# Editing a helical minibinder against a cytochrome c domain protein

The target, a cytochrome c domain-containing protein from a Halobacteriovoraceae bacterium: MKISILLAMLFSASSVIAWDAKKEFTTNCATCHSIGGGDKTGPDLAGVTERREEKWLIKFIQYAPGMIDGDPEDEEYKTPDPLAVKIYKKYEPIKMTEQMLEPEQIKKLLAYIKEQSKGKTAKGKILEVK

The starting binder, 80 residues long: DRFRRMRRRFRRMYRRLRRYIERGEDPETIFILFRIVFRLIRRALAESAGNPEEREFYLRIFDLFSYLHREFMELEEEEQ

A model of the two together, with the target as the first chain:
Amino acid sequence: MKISILLAMLFSASSVIAWDAKKEFTTNCATCHSIGGGDKTGPDLAGVTERREEKWLIKFIQYAPGMIDGDPEDEEYKTPDPLAVKIYKKYEPIKMTEQMLEPEQIKKLLAYIKEQSKGKTAKGKILEVK
Amino acid sequence: DRFRRMRRRFRRMYRRLRRYIERGEDPETIFILFRIVFRLIRRALAESAGNPEEREFYLRIFDLFSYLHREFMELEEEEQ
């Protein structure tokens, strides 16, 4: 009886699915982004972790419209980021939607993108943005 | 605070998606944006357990996006 309860609790804890970066990318990113396949709605992401700083990418993935337009009520996103604006002008009029992910989830997402980037080179308009 | 930021971001998201529909942006892109938004709302609902104020807001925002999605679907049917 007590062993069965403990086993059920452990099984239930295992059934609380940890967030998965591959599933997140496939479900919410891949429709608009390729990795090495060129532009879609958004830029080719191959090598993005080498082109951009991790802190910048985390900030952008969390709230891209905030970095493009600015959000006066959000101190972290108060003014537009020049790089975000430059990228947006290449891919307008669609802004990447908010991704409500924690920094640690985004770090795992970036690690997945880095792994998938091996042996691939970005193509398209993103190459015009330094 | 986190809930206040989430409310503002969902409202901004709604206005932006509505604007894309009004401008006639690519329907496949708009459908994808709806799918992402509904996934975000479902996640927010799951994470708001035990907070009735947050849960009530996310249910209302779900209804709002559902209404907008239905309007978009009707517009697409009329264009066929």

The site is mostly loops. The target's P93 to E102 stretch mixes nonpolar side chains (I94, M100) with acids (E98, E102). Target Y63 and P65 lie near an acidic patch of D69, D71, E73 and D74, while E24, T27 and N28 form a helical edge. The binder meets this surface with its first two helices.

All structures and outcomes here are computed, with each change judged by how a prediction model rates the interface, and nothing is measured. Each step edits the incumbent, the best design so far. Edits come in groups, so explanations for any single one are inferences.

## Step 1: F10W+R16K+L33G+R35Q

The variant scores far below the starting design, and no reliable pose emerges. In the incumbent, binder F10 rests on target M100, L33 on target T97, and R16 pairs with target E98. Tryptophan adds bulk, lysine shortens the reach, and glycine removes packing while loosening helix 2. R35 only grazes the target.

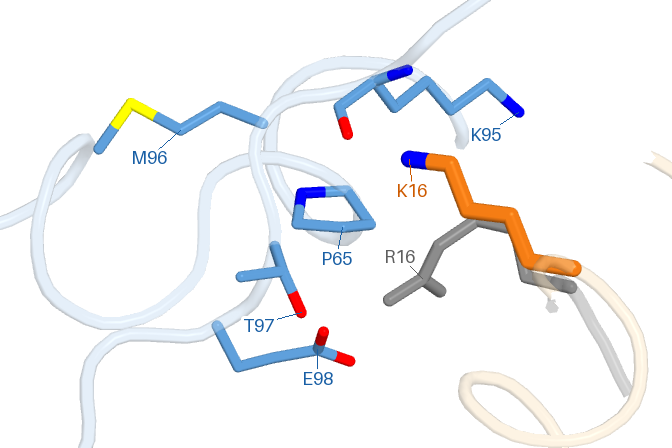
R16K overlaid on the incumbent's pose near target P65, K95 and E98, with the old side chain gray, the new one orange and the target blue. The close-ups each come from a single predicted structure, whose polar contacts are dashed; only those that persist from model to model count as bonds in the text.

## Step 2: R8Y+Y20F+R35Y

Computed binding drops steeply, leaving the placement uncertain. Binder R8 forms salt bridges with target D71, E73 and D74, which neutral tyrosine cannot replace. Y20F removes the hydroxyl from a residue that hydrogen-bonds to the backbone of target K95.

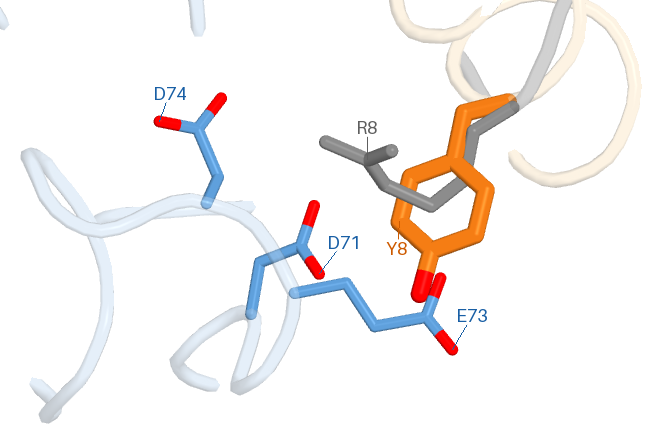
R8Y overlaid on the incumbent's pose beside target D71, E73 and D74.

## Step 3: R5L+F10I+T29H+I36L

This set also scores far lower, without a dependable pose. Binder F10, T29 and I36 sit against target M100, I94 and T97, respectively. Even isoleucine to leucine changes the branching, so these surfaces may need a particular shape. R5L also removes a charge near target D74.

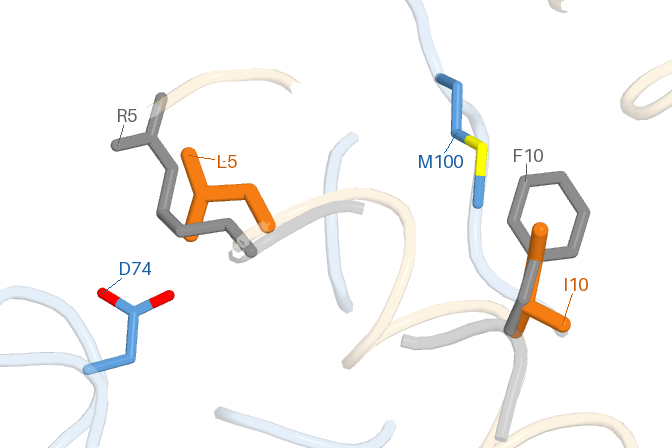
R5L+F10I overlaid on the incumbent's pose, with target D74 and M100.

## Step 4: R8D+R9N+R43V

Computed binding falls sharply, and the model cannot settle on a complex. Binder R8 and R9 both pair with target D74; the edits reverse one charge and erase the other. On helix 2, valine cannot reproduce R43's reach to the backbone of target M100.

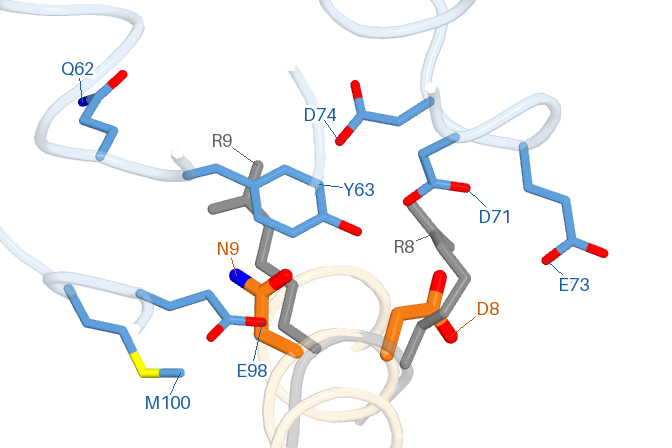
R8D+R9N overlaid on the incumbent's pose near target Y63, D71, E73 and D74.

## Step 5: R9N+M13G+R35S

The result is far below the incumbent, again with no trustworthy placement. Asparagine is too short and neutral to mimic binder R9 at target Y63 and D74. M13G gives up packing against target E98 and puts a flexible glycine inside helix 1.

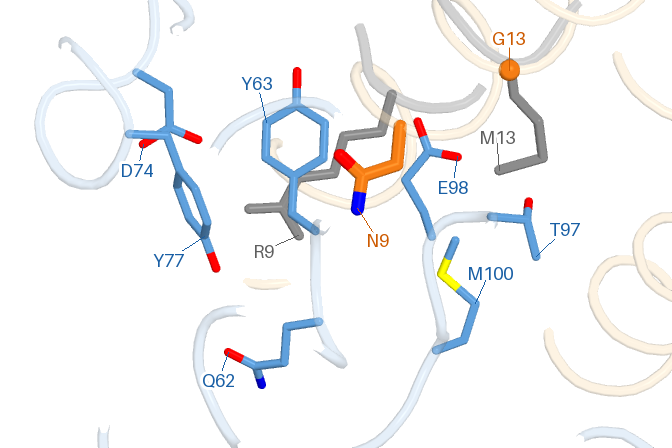
R9N+M13G with target Y63, D74, E98 and M100.

## Step 6: R5E+R8K+F10G+E25D

Computed binding goes down a long way, and the pose is unresolved. R8K keeps its charge, but R5E adds an acid near target D74 and F10G strips the ring from target M100. E25D shortens a loop residue lying against target P93 and I94.

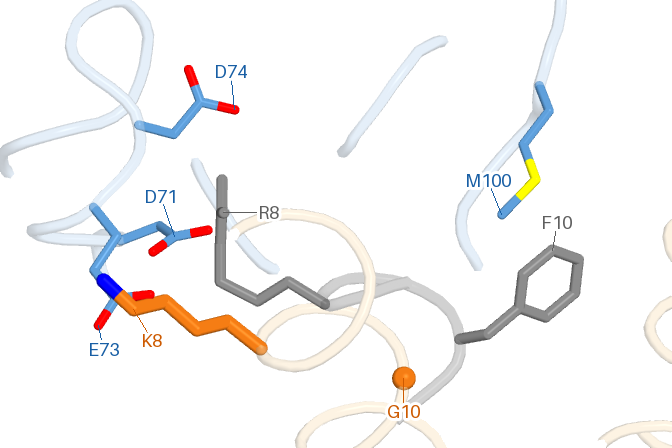
R8K+F10G overlaid on the incumbent's pose, with target D71, E73, D74 and M100.

## Step 7: R2H+M6L+R35Y+R39L

The variant scores far below the incumbent, though it keeps a readable pose. Binder L6 only brushes target M100 and L39 only brushes target T27, where the longer originals pack. H2 loses a faint contact with target E102, and Y35 stays marginal. Helix 2 also slips off target T31 and T97. New contacts with target P93 and I94 apparently do not compensate.

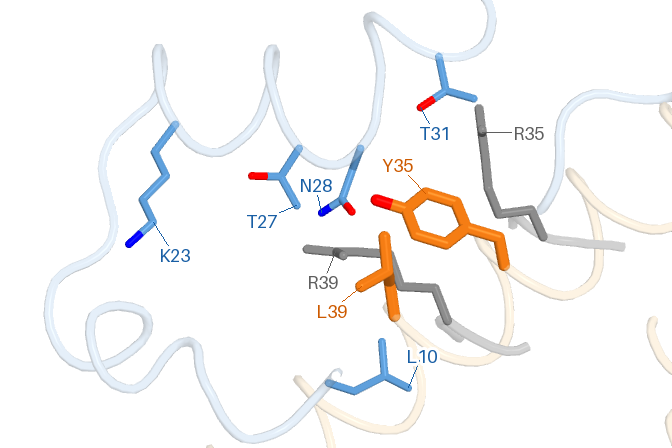
R35Y+R39L beside target T27, N28 and T31.

## Step 8: R2Y+R9V+E25D+R43M

A large fall in computed binding follows, with no convincing pose. Valine cannot keep binder R9's salt bridge to target D74. Methionine is long, but lacks the hydrogen-bond donors that R43 can offer the backbone of target M100.

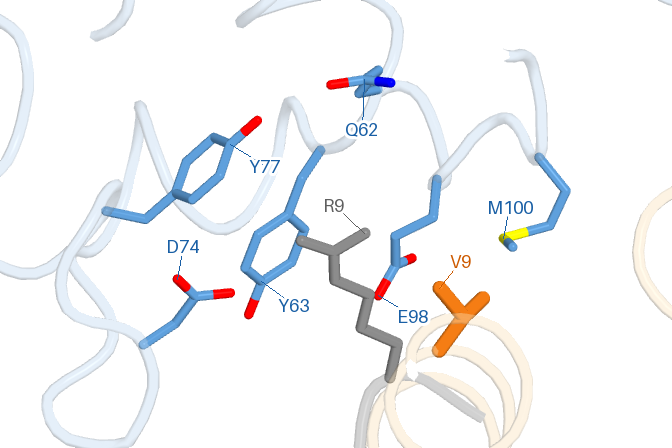
R9V with target Y63, D74, E98 and M100.

## Step 9: R5F+R9E+R43K

These edits score far lower and leave the binder's position unclear. R9E puts an acid where binder R9 pairs with target D74, which plausibly causes repulsion. R5F removes another nearby positive charge, so the milder R43K cannot be judged separately.

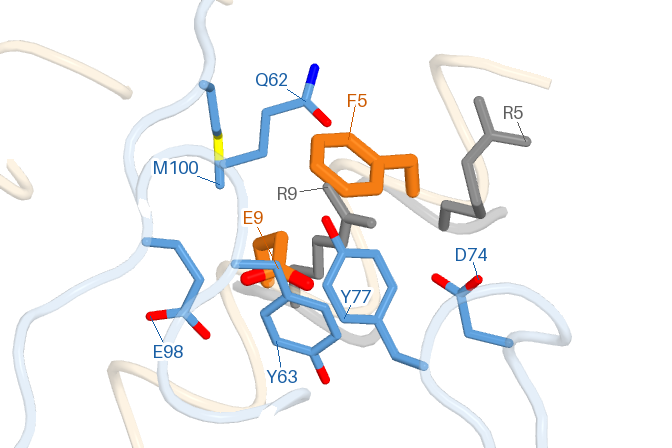
R5F+R9E overlaid on the incumbent's pose near target Y63, D74 and E98.

## Step 10: R2G+R8W+R16K+Y20W

Computed binding is again much lower, with no firm pose. Tryptophan at binder position 8 offers no charge to the target's acidic patch. R16K and Y20W also alter both residues that meet target K95.

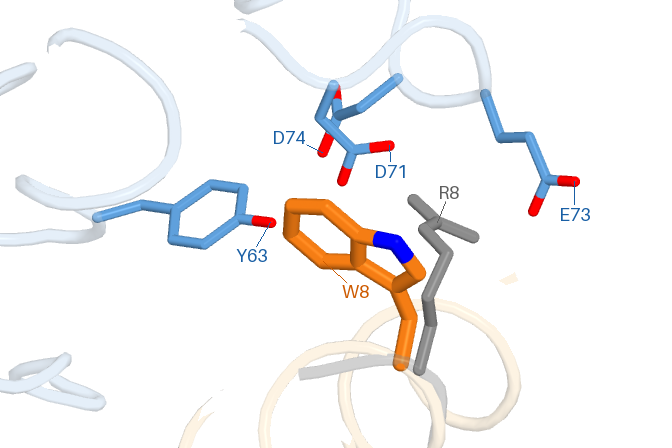
R8W overlaid on the incumbent's pose beside target D71, E73 and D74.

## Step 11: T29A+L33E+V37Y+F65L

The variant scores above the starting design and becomes the incumbent. Binder A29 only skims target P93 and I94, while E33 still packs on target T97. Y37 and L65, the latter on helix 3, make no lasting target contact.

The larger change is a shift in pose. Binder R8 gives up its salt bridges to target D71 and E73, while R5 gains one to target E102 and R9 to target E98. The smaller residue at 29 may allow this rearrangement, but no edit is isolated.

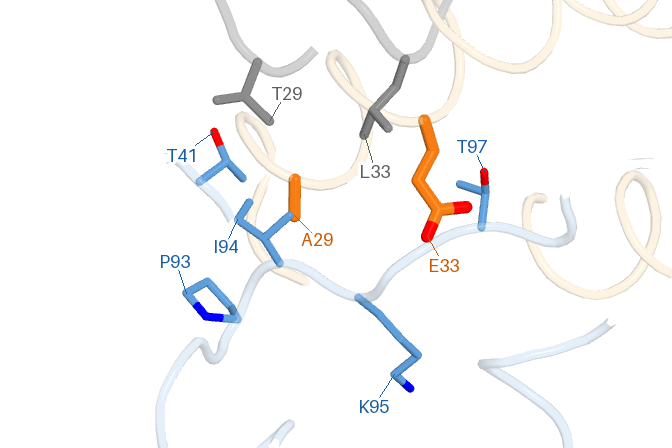
T29A+L33E with target P93, I94 and T97.

## Step 12: R12K+R23K+A29K

Computed binding goes down. In the incumbent, binder R12 lies on target Y63 and bridges target D74 and E98; K12 keeps only weak contacts. K29 packs on target I94, and K23 stays clear of the target. The pose shifts, restoring R8's old salt bridges and losing those just gained by R5 and R9. This suggests that the newer arrangement is preferred.

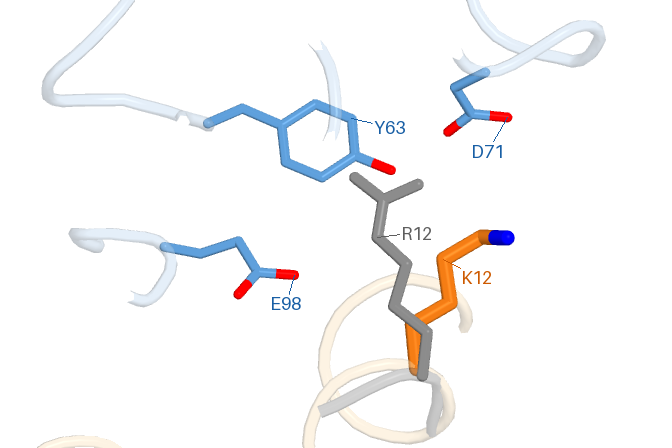
R12K, with the old binder overlaid on the new pose, near target Y63, D71 and E98.

## Step 13: R8Y+F10M+R16I+R43K

This group lands far below the incumbent, with no credible pose. Binder R8 still pairs with target D74, and R43 now bridges target E24 while hydrogen-bonding to the backbone of target Q99 and M100. Lysine may not serve all those partners at once. The binder's packing on target M100 (F10) and P65 (R16) is altered too.

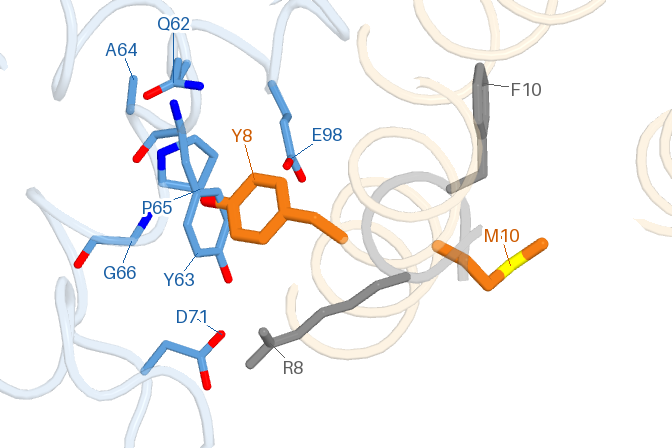
R8Y+F10M overlaid on the incumbent's pose, with target Y63, P65, D71 and E98.

## Step 14: M13A+I21V+I41V

Computed binding goes up, and all three edits join the incumbent. Binder M13 packs on target T97 and M100, whereas A13 barely reaches the target. Neither valine makes a steady contact. Binder Y37 now packs on target T97, although R9 loses its salt bridge to target E98. Trimming position 13 may make room, and alanine supports a helix better than the glycine of step 5. The valines could also matter by adjusting the fold.

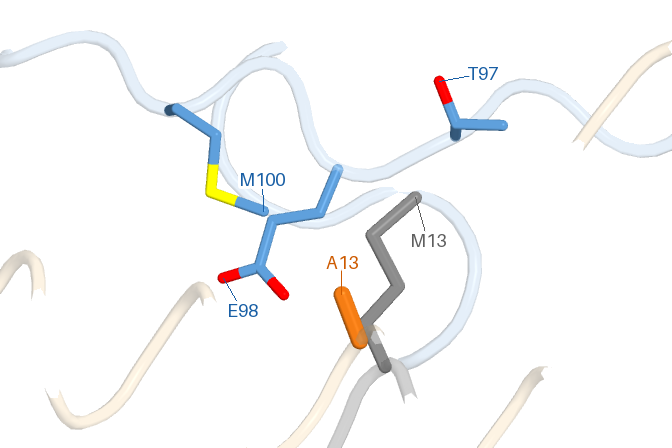
M13A beside target T97, E98 and M100.

## Step 15: E33K+I36V+R43T+A49G

The variant scores far lower and has no secure pose. Binder E33 and I36 both lie on target T97; one reverses charge and the other shrinks. Threonine is too short to take over R43's links to target E24, Q99 and M100. Position 49 is in a loop without steady target contact.

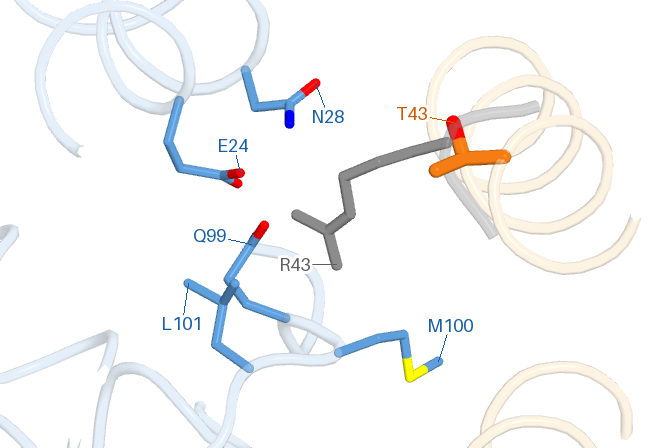
R43T with target E24, Q99 and M100.

## Step 16: R12Q+R16K+E33H+A46R

Computed binding plunges, and the placement becomes unreliable. Glutamine cannot form binder R12's salt bridges to target D74 and E98. R16K changes a residue now paired with target D69, and E33H changes the packing on target T97.

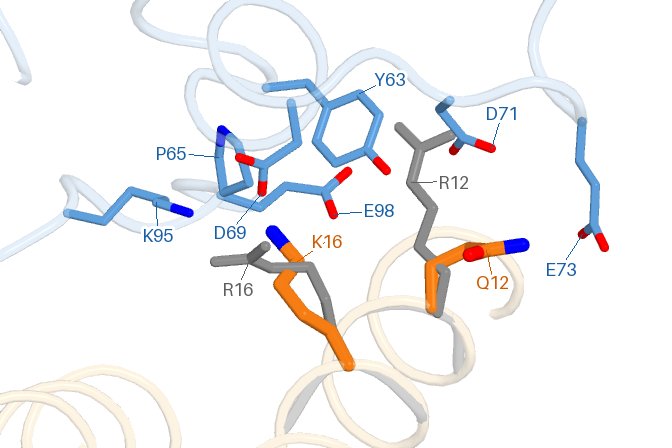
R12Q+R16K overlaid on the incumbent's pose near target Y63, P65, D69 and E98.

## Step 17: F10L+E22D+M73E

The design scores far below the incumbent. Binder L10 loses the contact that F10 makes with target M100, and packing on target P93, I94 and E102 is lost elsewhere. Binder positions 22 and 73 hold no target contact before or after. The missing ring is the most direct explanation, though M73E might disturb the fold through helix 3.

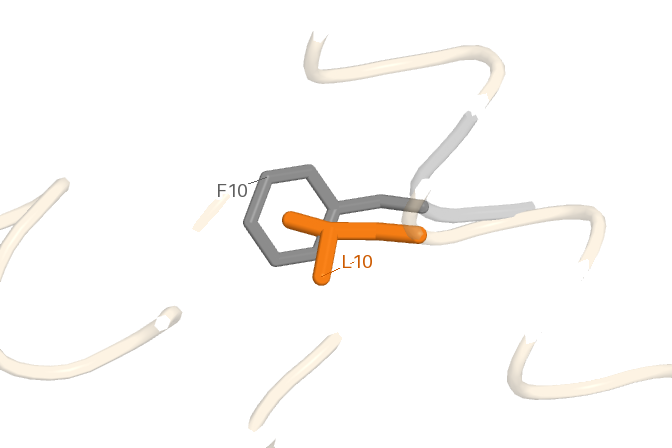
F10L, with the old binder overlaid on the new pose and no target residue near enough to draw.

## Step 18: D26W+R39N+A49H+R55N

Computed binding decreases. Binder W26 loses the loop's contact with target P93, while N39 keeps target T27 and hydrogen-bonds to target N28. H49 and N55 stay off the interface. Binder A29 and R43 gain some packing, but E33 and Y37 both leave target T97, which may outweigh the gains.

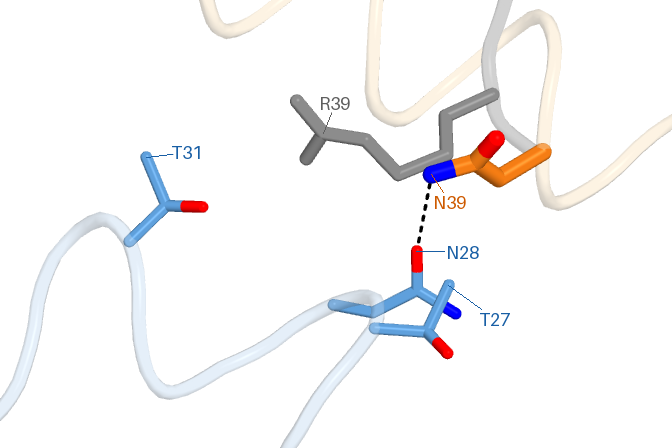
R39N beside target T27, N28 and T31.

## Step 19: R2L+A29G+E33S

The variant scores below the incumbent. Binder L2 still packs on target E102, though without a complementary charge. G29 remains marginal at target I94, and the short S33 only grazes target T97. R43 also loses its hydrogen bond to target Q99. Thinner packing and a more flexible helix 2 could explain the drop.

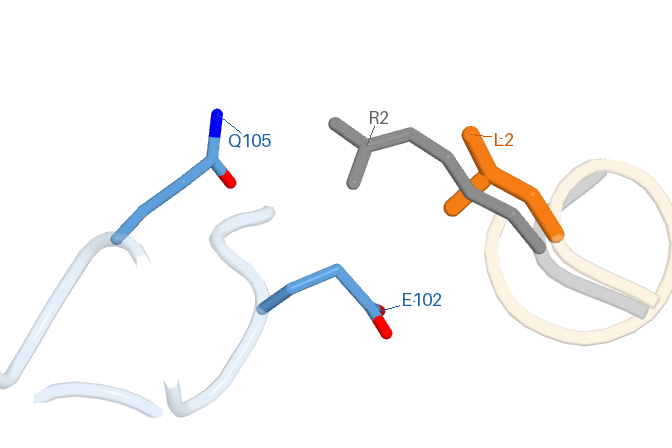
R2L with target E102 and Q105.

## The resulting design

The best design comes from step 14 and carries M13A+I21V+T29A+L33E+V37Y+I41V+F65L. It scores far above the start, with a confidently predicted interface.

Its sequence: DRFRRMRRRFRRAYRRLRRYVERGEDPEAIFIEFRIYFRLVRRALAESAGNPEEREFYLRIFDLLSYLHREFMELEEEEQ

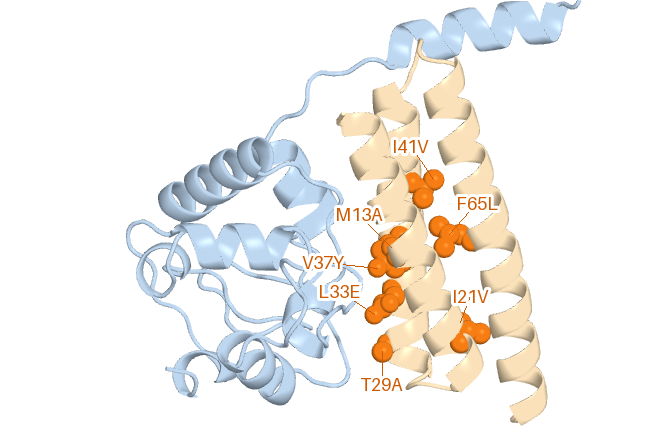
The whole final complex, with the target pale blue, the binder pale orange and side chains that differ from the start as orange spheres.

## What this target wants

The predictions favor arginines along binder helix 1, facing the target's acids: R5 and R9 at E102, R8 at D74, R12 at D74 and E98, and R16 at D69. They also favor covering target M100 with binder M6, F10 and L40. Every variant that replaces F10 scores far lower, though always with other edits present.

On helix 2, binder R43 ties target E24 to the backbone of target Q99 and M100, and R39 lies along target T27 and N28. Binder E33, I36 and Y37 supply side chains large enough to pack on target T97, while D26 and I32 meet target P93 and I94. Alanine suits binder positions 13 and 29, at least alongside its accompanying edits.

The predictions argue against acids or neutral replacements at binder positions 8, 9 and 12, glycine in the contacting helices, and thinner packing around target T97. Lysine is not a safe stand-in for arginine either: every variant using it at binder position 8, 12, 16 or 43 has lower computed binding.